# Substitutions in a minibinder against a Bacillaceae starvation-inducible DNA-binding protein

The target was the starvation-inducible DNA-binding protein from Bacillaceae.

Target sequence: MSTEQRAKDVAELELQVNRQLSNLHVLYIKLHHYHWYVKGPHFFSLHEKFEDMYDSTKNHIDEIAEHMLAIKMKPCASMDEFMRNATIKEASGHEAADEMVETISDDLFAIGEESKQLIESLEEHQEFAIADVFHAMLEEYKKDDWMLRAYLNKE

Starting binder sequence: QYPEPSDDMLEASLAFLVRVMAARFGVGEDPEEVFREALALDPAGDPDLAFFRFLIEEYRRRRQ

All structures and effects on binding described here were predicted by a model, and none was measured in a laboratory.

1. The first candidate combined S13M, R19K and D48K. In the binder's first helix, Ser13 touched target Met147 and Arg19 formed a salt bridge with target Asp52; in its third, Asp48 hydrogen-bonded to target His42 and Ser45. The candidate ranked far lower than the starting design and had no reliable placement. Reversing the charge at 48 may have broken those hydrogen bonds, though any of the substitutions could have contributed.

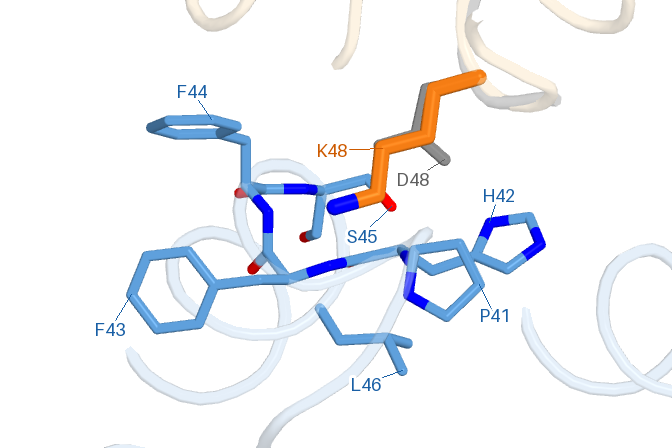
D48K, overlaid on the earlier design's pose near target His42 and Ser45, with the old side chain gray, the new one orange and target residues blue. Only one of the repeated predictions is pictured each time, with dashes for its possible hydrogen bonds; only those that persist from model to model count as bonds in the text.

2. D48T alone replaced the carboxylate that bonded to target His42 and to Ser45, including its backbone. Predicted binding was much weaker, and the model could not place the binder confidently. Threonine, neutral and branched, probably could not reproduce aspartate's arrangement of hydrogen-bond acceptors.

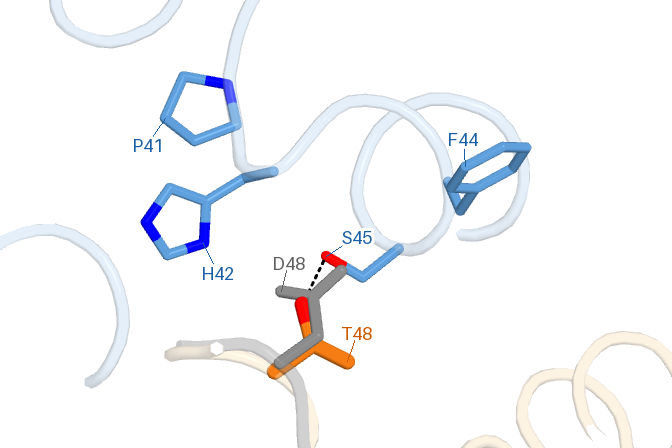
D48T beside target Pro41, His42, Phe44 and Ser45.

3. L17E, D48N and F51Y changed the same aspartate along with Leu17, which lay against target Met147, and Phe51, which touched target Trp146, Met147 and Ala150. By the model, this candidate was far less likely to bind. Its position was uncertain. Polar groups on a greasy patch may have been costly, as may the loss of the carboxylate at 48.

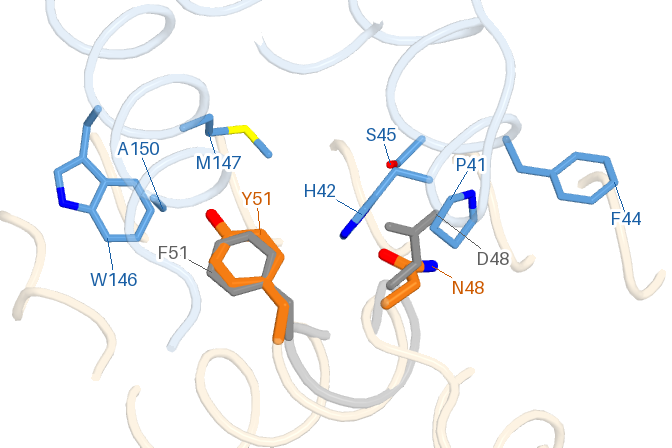
D48N and F51Y, overlaid on the earlier pose near target His42, Ser45, Trp146 and Met147.

4. Next came Q1H, Y2W and L55T. In the binder's opening loop, Gln1 touched target Lys154 and Glu155, and Tyr2 grazed Ala150, Asn153 and Lys154; Leu55, in the third helix, rested on target Trp146. The candidate ranked far lower, with no dependable docking. Threonine may have covered the tryptophan poorly, but its effect could not be separated from the loop changes.

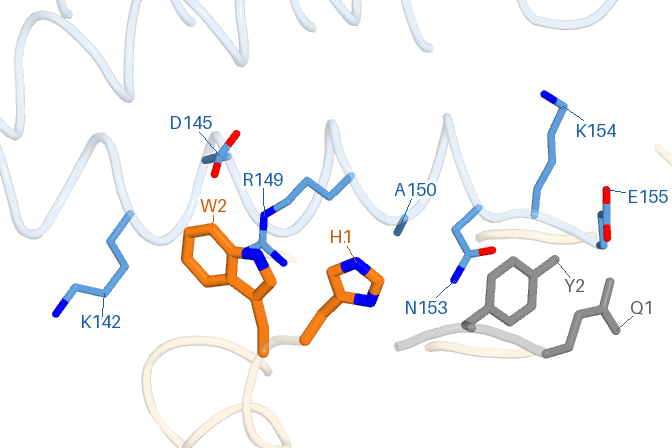
Y2W and Q1H, overlaid on the earlier pose near target Ala150, Asn153, Lys154 and Glu155.

5. Y2H and R19N altered the lightly engaged Tyr2 and the arginine paired with target Asp52. The model predicted much weaker binding and settled on no clear arrangement. Asparagine is short and uncharged, so losing the salt bridge was a plausible, though unisolated, cause.

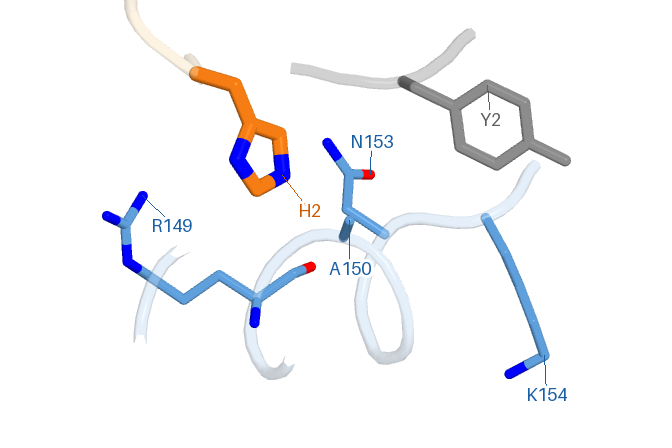
Y2H, overlaid on the earlier pose near target Arg149, Ala150, Asn153 and Lys154.

6. E4W, V20M and D48Q were tried together. Loop residue Glu4 brushed target Trp146, Val20 in the first helix touched target Phe44 and Glu48, and the binder's Asp48 bonded to His42 and Ser45. This candidate ranked far lower and could not be positioned reliably. Every replacement of Asp48 had now accompanied a large drop, suggesting a need for a short acid, although only threonine was tested alone.

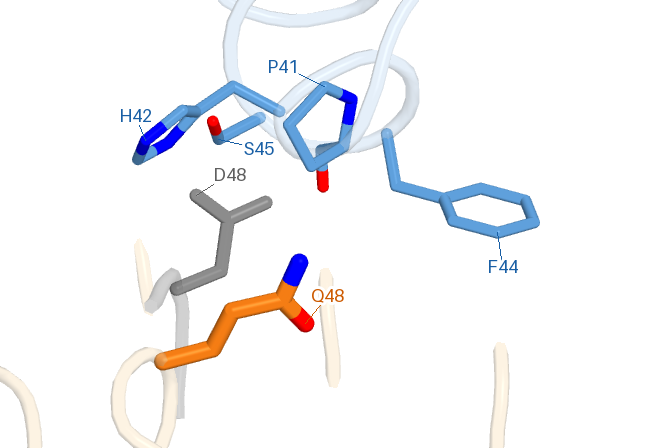
D48Q, overlaid on the earlier pose near target Pro41, His42, Phe44 and Ser45.

7. L17M exchanged the first-helix leucine lying against target Met147. The candidate was predicted to bind more tightly and became the running best. Met17 kept that contact, while binder Ser13 and Phe54 gained contacts with target Trp146. A flexible, unbranched side chain may have let the helices settle closer around the tryptophan.

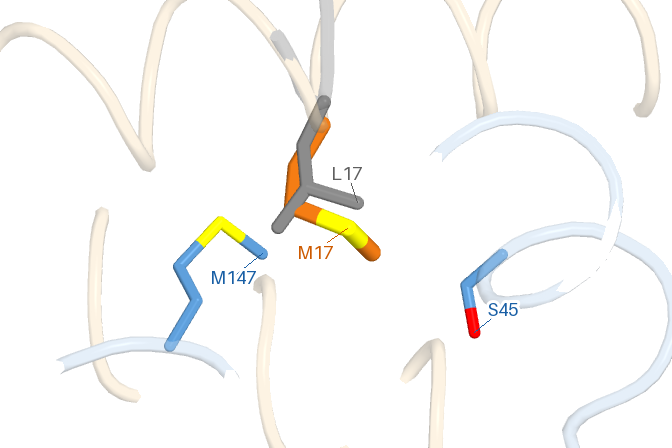
L17M with target Ser45 and Met147.

8. S6E changed a loop serine that had no stable contact with the target. The candidate ranked about level with the running best and was not kept. Glu6 found no steady partner either. Elsewhere, binder Asp8 came near the like-charged target Glu139, Val20 lost contact with Phe44 and Ser45, and Asp48 shifted its packing from His42 to Ser45, with no evident net effect.

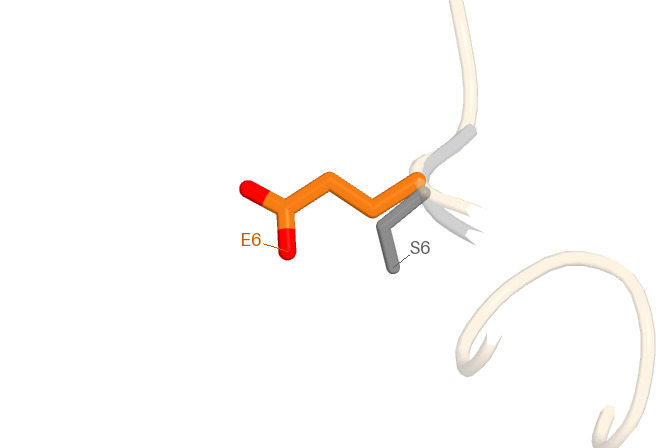
S6E, with no target residue close enough to draw.

9. L41N replaced another loop residue with no lasting target contact. Predicted binding was essentially unchanged, and the running best stood. Asn41 also stayed clear of the target, which probably explained the indifference.

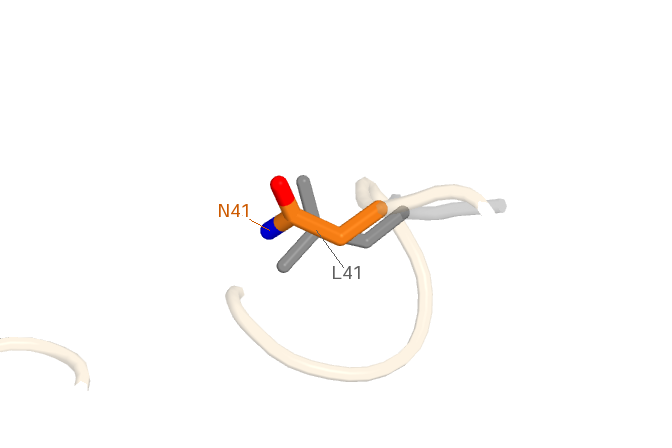
L41N, with no target residue near enough to show.

10. M9E was paired with R36A. Met9, in the first helix, lay against target Lys142, Lys143 and Trp146, whereas Arg36, in the second, had no steady contact. By the model, the candidate was more likely to bind, and both substitutions were carried forward. Glu9 formed a salt bridge with Lys142 and still touched Lys143 and Trp146; Ala36 remained off the interface. The added charge pairing probably outweighed the packing lost between Ser13 and target Met147 and between Asp48 and target His42, though R36A may also have contributed.

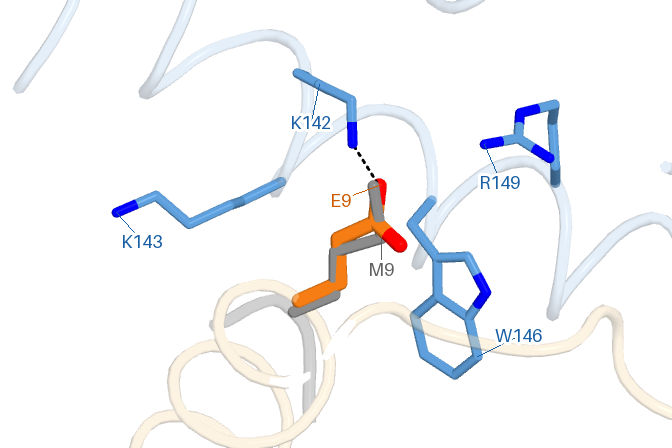
M9E among target Lys142, Lys143, Trp146 and Arg149.

11. Q1L, P5E and D8Y were then applied to the running best, in which Gln1 grazed target Asn153, Pro5 rested on Trp146 and Asp8 brushed Lys143. The candidate ranked far lower, and its placement was unreliable. Losing proline's rigid ring against the tryptophan, or an acid near the lysines, could have been responsible.

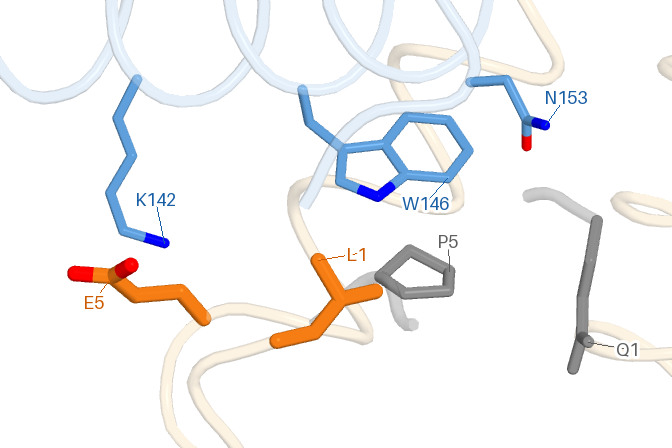
Q1L and P5E, overlaid on the earlier pose near target Lys142, Trp146 and Asn153.

12. S6E returned, this time with P31R and E37A. Ser6 now lay just within reach of target Lys142, while Pro31 and Glu37, in the second helix, made no steady contact. Tighter binding was predicted, and all three substitutions entered the running best. Glu6 and Asp8 both formed salt bridges with Lys142, Asp8 also packed against Lys143, and Val20 lost its contact with Ser45. Arg31 and Ala37 stayed off the interface. Since S6E had been neutral earlier, it may have depended on Glu9 to position the loop, or the second-helix changes may have helped indirectly.

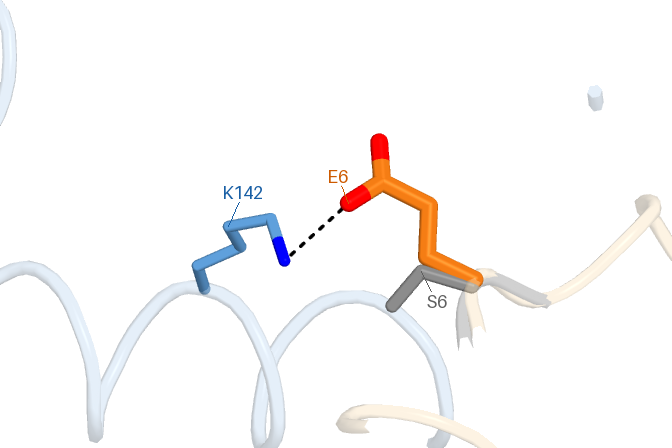
S6E beside target Lys142.

13. S13H enlarged the first-helix serine that touched target Trp146. This candidate was far less likely to bind, by the model, and no trustworthy arrangement emerged. The site probably had little room for a ring, in keeping with the poor result of the candidate carrying methionine there.

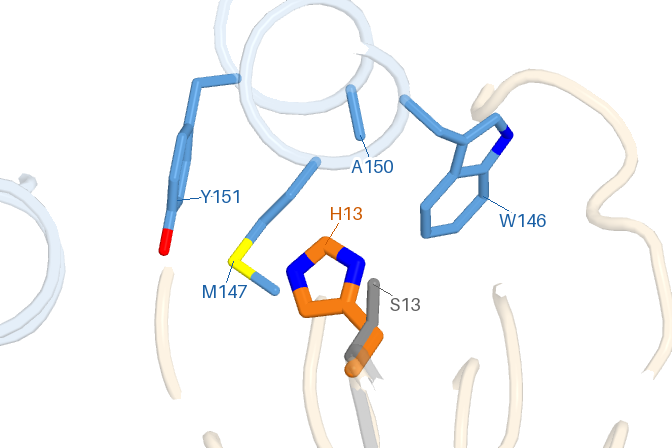
S13H near target Trp146, Met147, Ala150 and Tyr151.

14. F16M and F51W changed the binder's Phe16, which spanned target Glu48, Lys49, Asp52 and Met147, and Phe51, which sat against Trp146, Met147 and Ala150. The pair ranked far lower. Met16 traded Asp52 for Ser45, Trp51 kept the same partners, and Met17 and Val20 gained contacts with Ser45 and Phe44, respectively. These contacts did not explain so large a fall; losing a flat ring at 16 or crowding at 51 may have spoiled the fit.

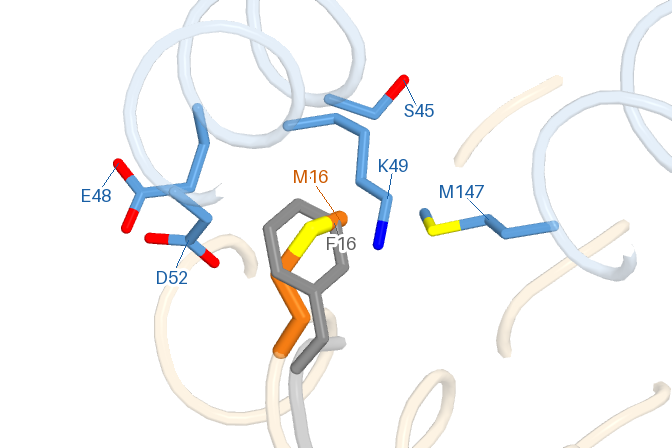
F16M with target Ser45, Glu48, Lys49, Asp52 and Met147.

15. P3N and S13E both altered neighbours of target Trp146. Pro3 hydrogen-bonded to it through the backbone and packed against it and Ala150, while Ser13 leaned on it. Predicted binding weakened sharply, with no confident placement. The loop may have lost its shape, or glutamate may have been another side chain too large for position 13.

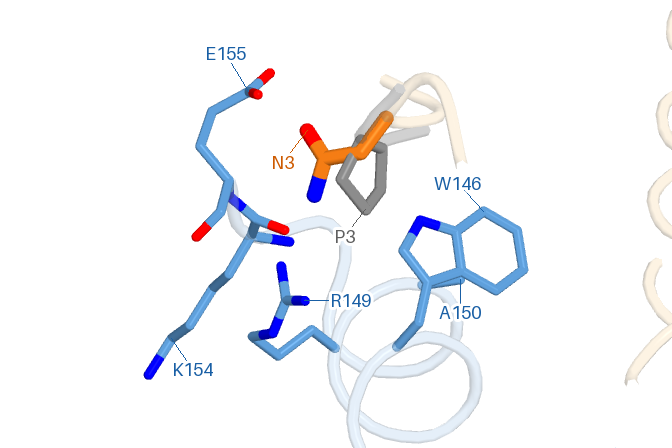
P3N, overlaid on the earlier pose near target Trp146, Arg149 and Ala150.

16. E9N replaced the glutamate that paired with target Lys142 and touched Lys143 and Trp146. It ranked far lower than the running best. Asn9 kept only Trp146, and Asp8 lost its own salt bridge to Lys142, although Ser13 and Val20 regained contacts with Met147 and Phe44. Because uncharged methionine had been tolerated here, asparagine probably lacked reach as well as charge.

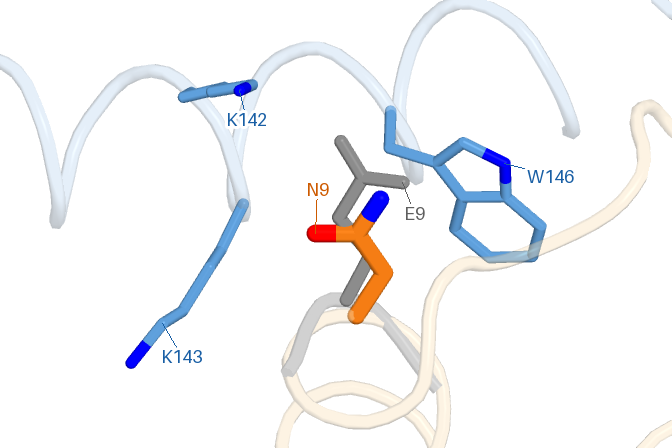
E9N beside target Lys142, Lys143 and Trp146.

The best design overall was candidate 12, carrying S6E, M9E, L17M, P31R, R36A and E37A. It ranked far higher than the starting design, and its predicted interface was confident.

Final binder sequence: QYPEPEDDELEASLAFMVRVMAARFGVGEDREEVFAAALALDPAGDPDLAFFRFLIEEYRRRRQ

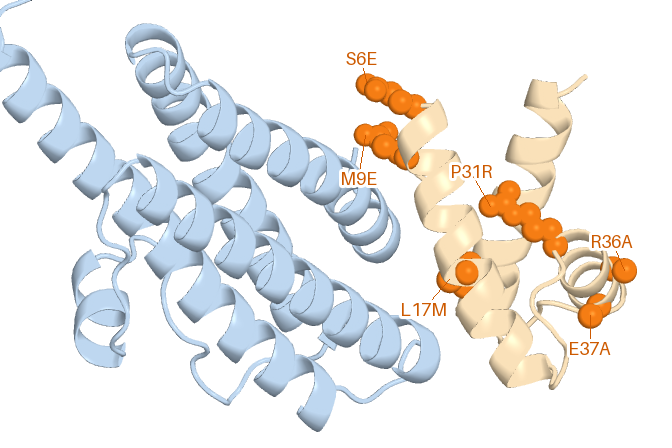
The final complex, with the target pale blue, the binder pale orange and side chains that differ from the start as orange spheres.

The predictions favored a binder that covered the target's Trp146, Met147 and Ala150 with nonpolar side chains: prolines at binder positions 3 and 5, methionine at 17, phenylalanines at 16, 51 and 54, and leucine at 55, with a small serine at 13. They favored acids at 6, 8 and 9 facing target Lys142 and Lys143, especially a long one at 9. Aspartate at 48 supplied hydrogen bonds to target His42 and Ser45, and arginine at 19 paired with target Asp52.

The clearest changes to avoid, each tested alone, were threonine at 48, histidine at 13 and asparagine at 9. Replacing the prolines at 3 and 5, Arg19, Phe16, Phe51 or Leu55 was also disfavored, but only in combination with other substitutions, so the need for each remained less certain.